Tuning a minibinder against APH

The target is the bacterial protein APH, or possibly one domain of it. Its site spans helices, strands and loops, offering both hydrophobic side chains and backbone groups available for hydrogen bonding.

Target sequence: MANNLQLVKSEIGISEQLETRYRKWLDNDVLWADFTQFIHGDLYAGHVLASKDGAVSGVIDWSTAHIDDPAIDFAGHVTLFGEESLKTLIIEYEKLGGKVWNKLYEQTLERAAASPLMYGLFALETQNESLIVGAKAQLGVI

Starting binder, 82 residues: QPERLFGNMRDLLRQAAEEGLDPDEVKQLAYFIALQFATAWARVLVRINGKGSVEEVRELAAGANDLDDDDYEAIAELLRSQ

In silico complex, binder last:
């Protein structure tokens, strides 16, 4: 993750405020789980399908599935439904047998706040100038 | 074709406001929808993160995705590395 931050900084730029937040986050070891899990990697409301009765019928776009920080798959919920809903999500996840740690909530908020950084990485990977301009705006360069 | 329920629910809230539900009714609908999503999201996360099995991924993907047997074998290898 530190290499990715440096790459985005050098190729796109990052405001001083966001860079300070991201470096503090990456250095704050107590936020991070001591384990990793298989994750979807791009889980948000647009990739979850439901039948007419409201039951989940599928999950799409598994191209970024890998083993990483479990908080990554929680972050998409925060963006749409907010911090109070995230508390409910974590409670229900643990009730169903999901593995949690005491800072999962805070780590998920940092993951959601890192969305501009992840957008910048995607823009560089695809070499799409329109996405790079958008990433500069989100990262506070323009 | 299965609907993208979470995206559709955002559109439903927008449509409800445009159709003249008063702000308190829209807020109550939004609260109810958020609660349903938190519960549904937790079930999805447990099937992905909490159990970590290729069978769960196959079931989730079968309803919506074109993953082939080679893709599932790659996922199975990732899960074995945990």
């Amino acid at each position: 993750m530190a290499n990715n931050l440096q790459l985005v900084k050098s190729e796109i730029g990052i405001s001083e405020q966001l860079e300070t937040r991201y470096r503090k986050w990456l250095d704050n070891d107590v936020l991070w789980a001591d384990f990793t899990q298989f994750i979807h990697g791009d889980l948000y409301a647009g990739h979850v399908l439901a039948s007419k009765d409201g039951a989940v019928s599928g999950v799409i776009d598994w191209s970024t599935a890998h083993i990483d920080d479990p908080a990554i798959d929680f972050a998409g919920h925060v963006t749409l439904f907010g911090e109070e809903s995230l508390k409910t999500l974590i409670i229900e996840y643990e009730k169903l047998g999901g593995k949690v740690w005491n800072k999962l909530y805070e780590q998920t908020l940092e993951r959601a706040a890192a969305s501009p950084l992840m957008y910048g990485l995607f823009a560089l990977e695809t070499q799409n100038e329109s996405l790079i301009v958008g990433a500069k705006a989100q990262l506070g360069v323009i | 074709q299965p609907e993208r329920l979470f995206g559709n629910m955002r559109d439903l809230l927008r449509q409800a406001a445009e159709e003249g539900l008063d702000p308190d009714e829209v807020k109550q609908l939004a609260y109810f929808i958020a609660l349903q999503f938190a519960t549904a999201w937790a079930r999805v996360l447990v099937r992905i993160n909490g159990k970590g099995s290729v069978e769960e991924v196959r079931e989730l993907a079968a309803g919506a995705n074109d993953l082939d047997d080679d893709d599932y074998e790659a996922i199975a290898e990732l899960l074995r590395s945990q």

All structures and binding outcomes here are computed, and experiments might show something different. Each candidate adds a few swaps to the best design so far, the incumbent, and is compared with it.

Is binding impaired by N49Q and D66Q? Binder Asn49, in helix 2, hydrogen-bonds through its backbone to target Gln37; binder Asp66, in a loop, has no steady contact.

Prediction: Not at all; it's enhanced, and both swaps are kept. Gln49 lies against target Ile39 and Pro70, hydrogen-bonding to Asp73 and the Pro70 backbone. Gln66 meets target Ile60 and bonds to the Asp61 backbone. Glutamine's extra length probably brings these partners within reach.

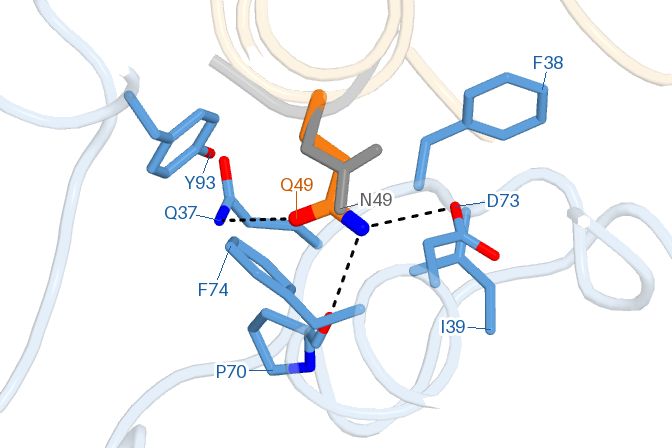
N49Q near target Gln37, Pro70 and Asp73, with the old side chain gray, the new one orange and target residues blue. Each close-up shows one of several predicted models, with close polar atoms joined by dashes; the text goes by what most predictions agree on, which may be fewer bonds.

Do Q1F, V46A and V57W strengthen the binder's hold? Its Gln1 has no steady partner, Val46 touches target Tyr93 and Leu96, and Val57 touches target Phe38 and Trp62.

Prediction: No, binding gets far weaker, with no reliable bound arrangement. Alanine may give up hydrophobic contact, or tryptophan may crowd the target's aromatic rings.

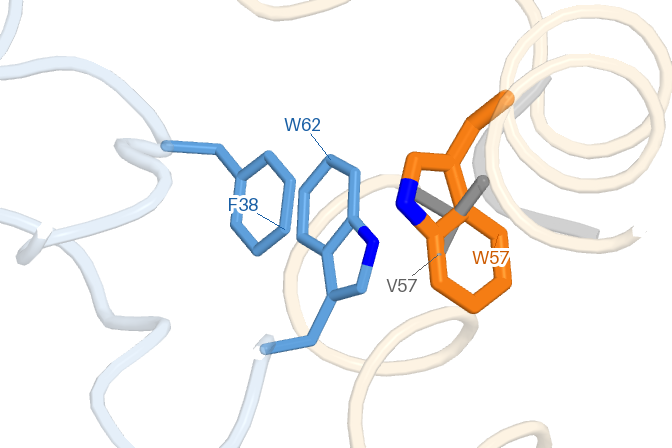
V57W beside target Phe38 and Trp62.

Would skipping E25D, L45V and I75F mean missing a better binder? Binder Glu25 makes no lasting contact, Leu45 sits among target Leu43, Asp73, Phe74, Leu89 and Tyr93, and Ile75 meets target Phe38.

Prediction: No, binding declines. Phe75 adds target Trp62 and Ala65, but Val45 loses target Leu43 and Leu89, suggesting that valine is too short for this pocket.

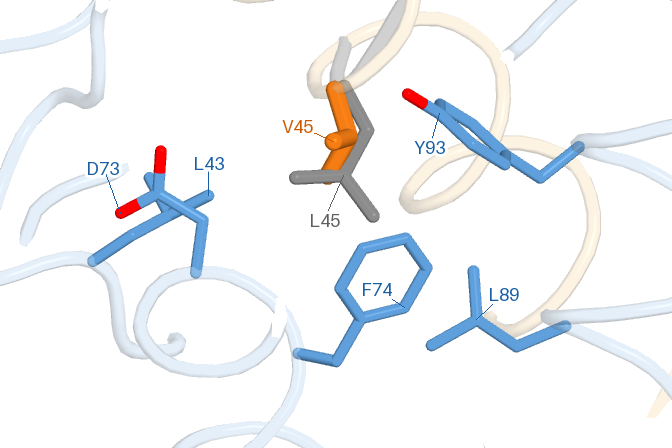
L45V among target Leu43, Phe74, Leu89 and Tyr93.

What do F6L, A42I and L79K do to binding? Binder Phe6 grazes target Leu80, Ala42 rests against target Glu92 and Tyr93, and Leu79 covers target Phe38.

Prediction: They impair it severely, leaving the binder's placement uncertain. Isoleucine may not fit alanine's space, and charged lysine may be a poor substitute in a hydrophobic contact.

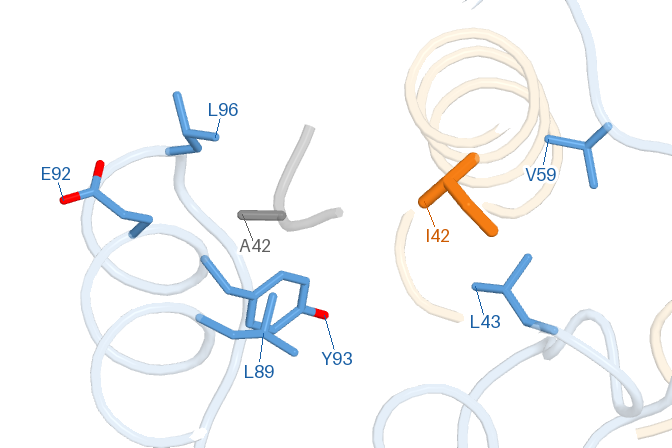
A42I, overlaid on the incumbent's pose, near target Glu92 and Tyr93.

Would Q15L, V46L and E59G hurt the binder's grip? Of these binder positions, only Val46 steadily touches the target, at Tyr93 and Leu96.

Prediction: Yes, greatly, and no convincing complex emerges. Leucine may fit poorly, or glycine may destabilize binder helix 3.

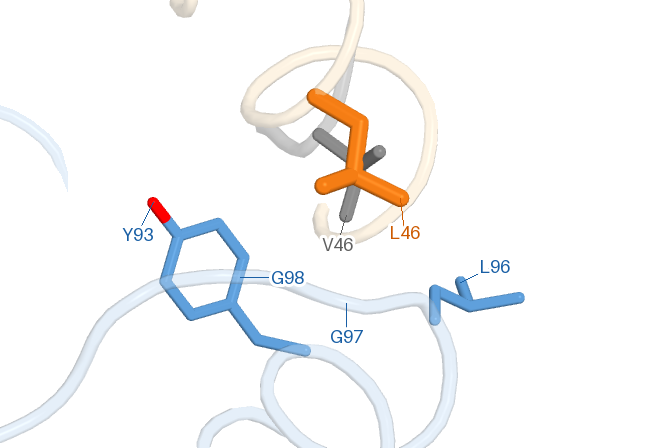
V46L beside target Tyr93 and Leu96.

Are I33F, L60F and Q82M positive, negative or null for affinity? Binder Ile33 lacks a steady partner. Leu60 pairs backbones with target Val59 and nestles against it and Trp62, while binder Gln82 bonds to the target's Phe38 backbone.

Prediction: Strongly negative, most likely, with no dependable docking. A rigid ring at position 60 could disturb the backbone pairing, and methionine lacks glutamine's hydrogen-bonding amide.

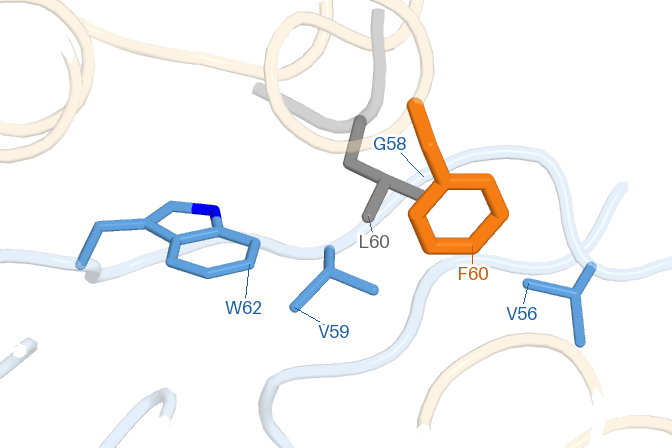
L60F near target Val59 and Trp62.

Is binding impaired by F6V, L45W and L60M? Binder Phe6 brushes target Leu80, Leu45 fills the pocket by target Phe74 and Tyr93, and Leu60 engages target Val59 and Trp62.

Prediction: Yes, badly, and the binder finds no clear seat. Tryptophan plausibly overfills the pocket, though the other swaps may contribute.

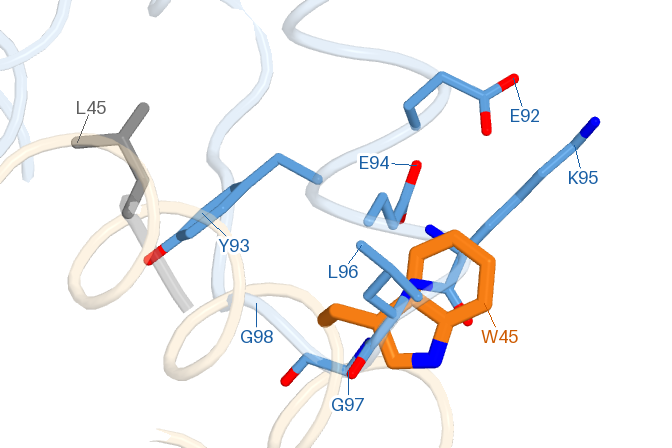
L45W, overlaid on the incumbent's pose, near target Tyr93 and Leu96.

Do L5M, F6R and N8L strengthen the binder's hold? In the incumbent's helix 1, Leu5 and Asn8 have no steady contacts, and Phe6 only skims target Leu80.

Prediction: Yes, binding strengthens, and this candidate becomes the incumbent. Met5 pairs backbones with target Ala45 and Val48 and touches Phe81. Arg6 also pairs with target Ala45, while contacting Gly46 and Leu80. Leu8 meets target Ala50, Ser51 and Lys52. Since the new hydrogen bonds here join backbones, the side chains may help by repositioning this segment.

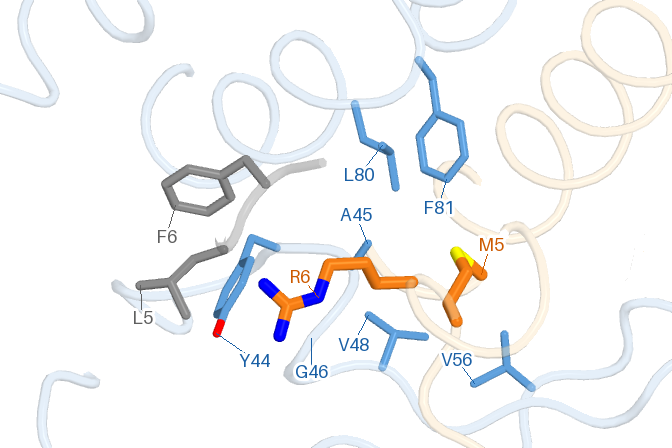
L5M and F6R near target Ala45, Val48 and Leu80, with the old binder overlaid on the new pose.

Would dropping F37H, A42L and L60V mean missing a better binder? Binder Phe37 leans on target Phe81, Ala42 on target Glu92 and Tyr93, and Leu60 on target Val59 and Trp62.

Prediction: No, binding declines sharply, without a trustworthy complex. Bulk at position 42 is again suspect, as are the more polar histidine and shorter valine.

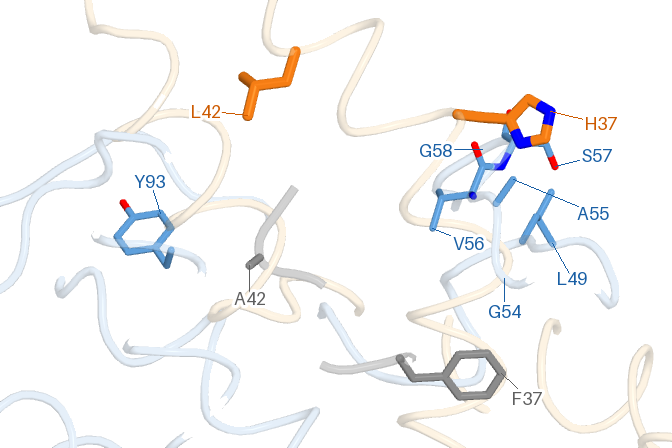
F37H and A42L, overlaid on the incumbent's pose, with target Val56 and Tyr93.

What do F37L and I75M do to binding? Binder Phe37 contacts target Phe81, and binder Ile75 contacts target Phe38.

Prediction: They impair it greatly, and the bound position is unresolved. Both swaps stay hydrophobic, so shape or aromatic contact may matter.

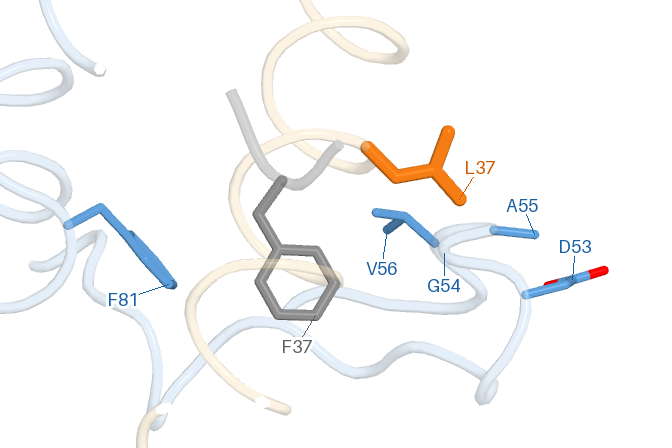
F37L, overlaid on the incumbent's pose, with target Val56 and Phe81.

Would A42Q, Q49D and L79F hurt the grip? Binder Ala42 adjoins target Glu92 and Tyr93, Gln49 bonds to target Pro70 and Asp73, and Leu79 touches target Phe38.

Prediction: Yes, severely, with no credible placement. Aspartate would probably be repelled by target Asp73, and the other swaps add bulk that may not fit.

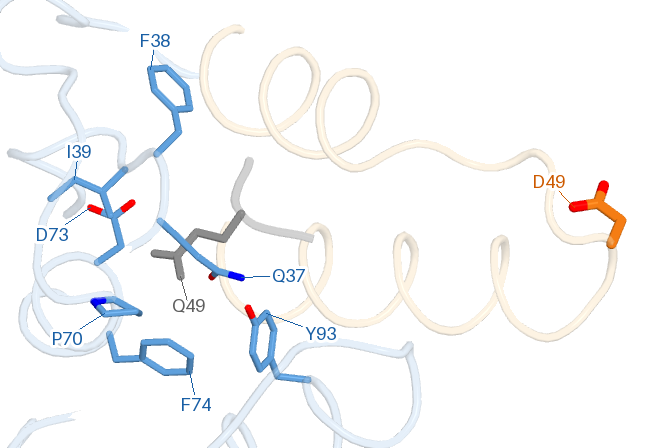
Q49D, overlaid on the incumbent's pose, near target Pro70 and Asp73.

How do W41L, V44I and L45I rate for affinity? Binder Trp41 spreads over a target patch including Leu43, His77, Phe81 and Leu89, and bonds to the Asp73 backbone. Val44 touches target Val56, and Leu45 now meets target Asp73, Phe74 and Tyr93.

Prediction: Positive, most likely, so all three carry forward. Leu41 keeps target Leu43, His77 and Leu89 but forfeits the hydrogen bond. Ile44 adds target Leu43, Val48 and Val59; Ile45 adds target Leu43 and Leu89. Bulk spread more evenly may seat helix 2 better.

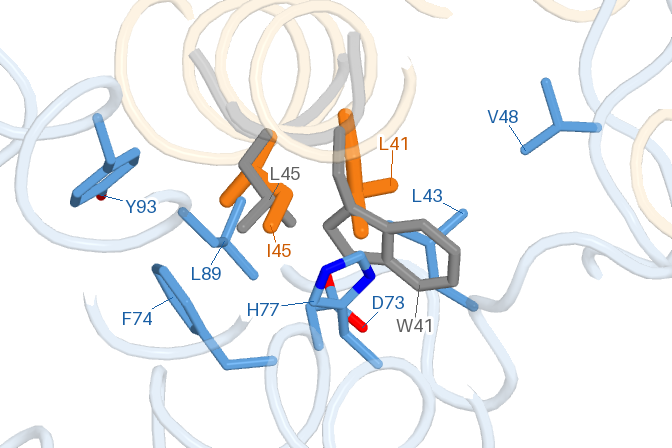
W41L and L45I among target Leu43, Phe74, His77 and Leu89.

Is binding impaired by R4D, I48M and L60Y? Binder Arg4 bonds to the target's Gly46 backbone, Ile48 touches target Phe38, Ile39 and Trp62, and Leu60 engages target Val59 and Trp62.

Prediction: Yes, heavily. Met48 adds target His40, but Asp4 loses its hydrogen bond, and Tyr60 loses both the backbone pairing and target Trp62. Those losses probably outweigh the gain.

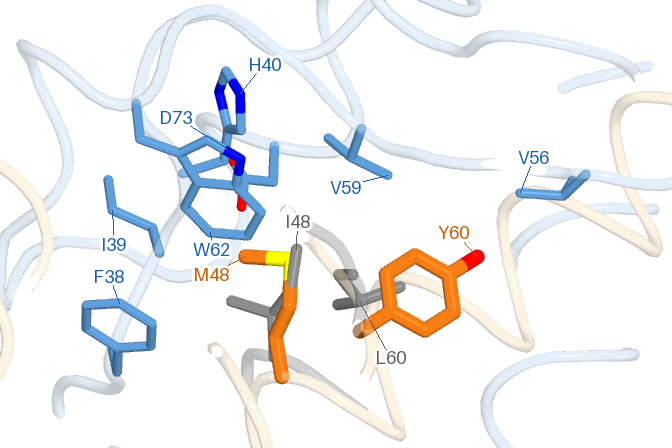
I48M and L60Y near target His40, Val59 and Trp62.

Do M9I, K27A and I75M strengthen the hold? Binder Met9 touches target Phe81, Lys27 has no steady partner, and Ile75 meets target Phe38.

Prediction: No, binding gets weaker. Ile9 retains target Phe81 and Met75 adds target Trp62, so the contacts don't explain the decline.

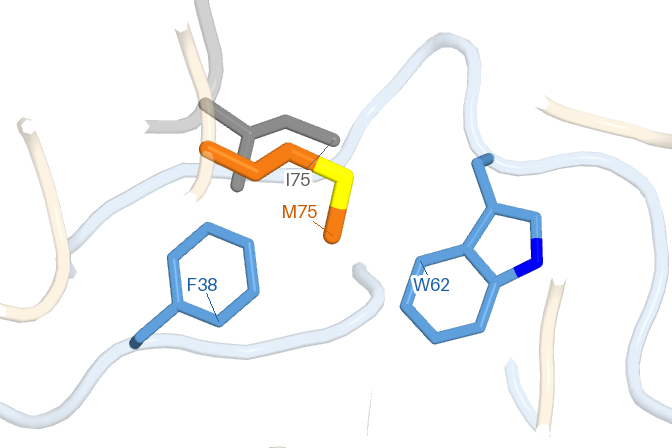
I75M beside target Phe38 and Trp62.

Would omitting E3I, F37M and I48A mean missing a better binder? Binder Glu3 pairs backbones with target Ala50. Phe37 now touches target Ala45, Val48, His77 and Phe81, and Ile48 meets target Phe38, Ile39 and Trp62.

Prediction: No, binding declines. Ile3 preserves the pairing, but Met37 loses target Val48 and Ala48 keeps only target Trp62. Thinner hydrophobic packing is the likely cost.

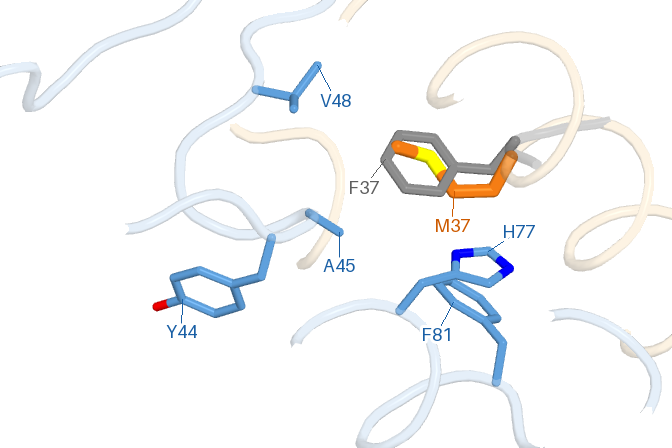
F37M near target Val48, His77 and Phe81.

What do R4S, G50A and A61Q do to binding? Binder Arg4 bonds to target Gly46, Gly50 grazes target Gln37, and Ala61 rests on target Trp62.

Prediction: They impair it. The binder's Ala50 remains marginal, Gln61 trades packing for a hydrogen bond to target Trp62, and Ser4 loses the bond to target Gly46, perhaps for lack of reach.

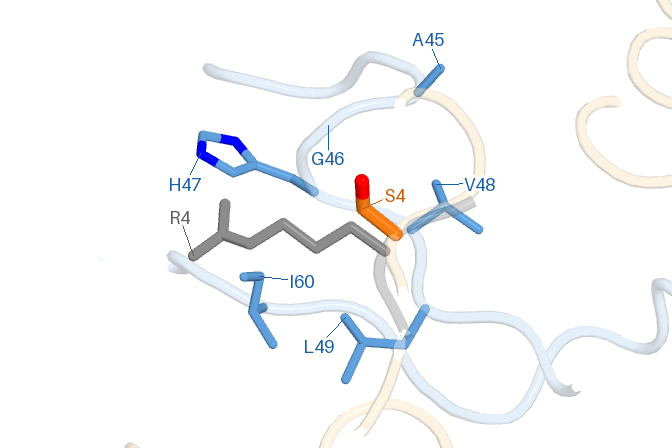
R4S beside target Gly46 and His47.

Would P2R, L41A and L60Y hurt the grip? Binder Pro2 touches target Leu49, Leu41 meets target Leu43, His77 and Leu89, and Leu60 engages target Val59 and Trp62.

Prediction: Yes, greatly. Arg2 gains a bond to the target's Ser57 backbone, but Ala41 retains only target Leu89, and Tyr60 again loses the pairing and target Trp62. A peripheral bond apparently cannot offset these losses.

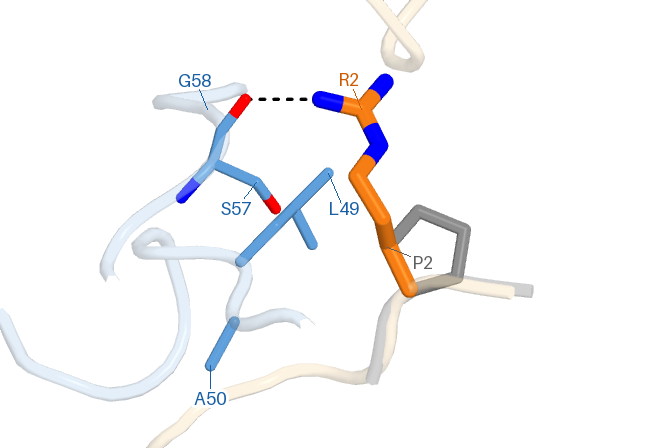
P2R near target Leu49 and Ser57.

The best design overall carries L5M, F6R, N8L, W41L, V44I, L45I, N49Q and D66Q. It is predicted to bind far better than the start, with a confidently modelled interface.

Final sequence: QPERMRGLMRDLLRQAAEEGLDPDEVKQLAYFIALQFATALARIIVRIQGKGSVEEVRELAAGANQLDDDDYEAIAELLRSQ

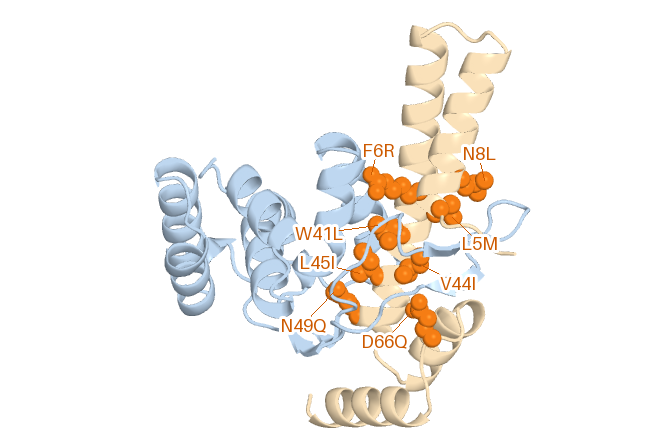
The final complex, with the target pale blue, the binder pale orange and side chains changed from the start as orange spheres.

What does this target want? The predictions favor a hydrophobic face on binder helix 2: aromatic Phe37, small Ala42, Val46, and medium aliphatic side chains at 41, 44, 45 and 48. They favor binder glutamines at 49 and 66 for hydrogen bonding, Arg4 reaching target Gly46, and Met5 and Arg6 pairing backbones with target Ala45. Binder Leu60 holds target Val59 and Trp62, while binder Val57, Ile75 and Leu79 cover target Phe38.

The predictions discourage enlarging binder position 42, replacing Leu60, shrinking 41 or 48 to alanine, putting valine or tryptophan at 45, and placing a negative charge at 49. Because every candidate combines swaps, each single-position preference remains an inference.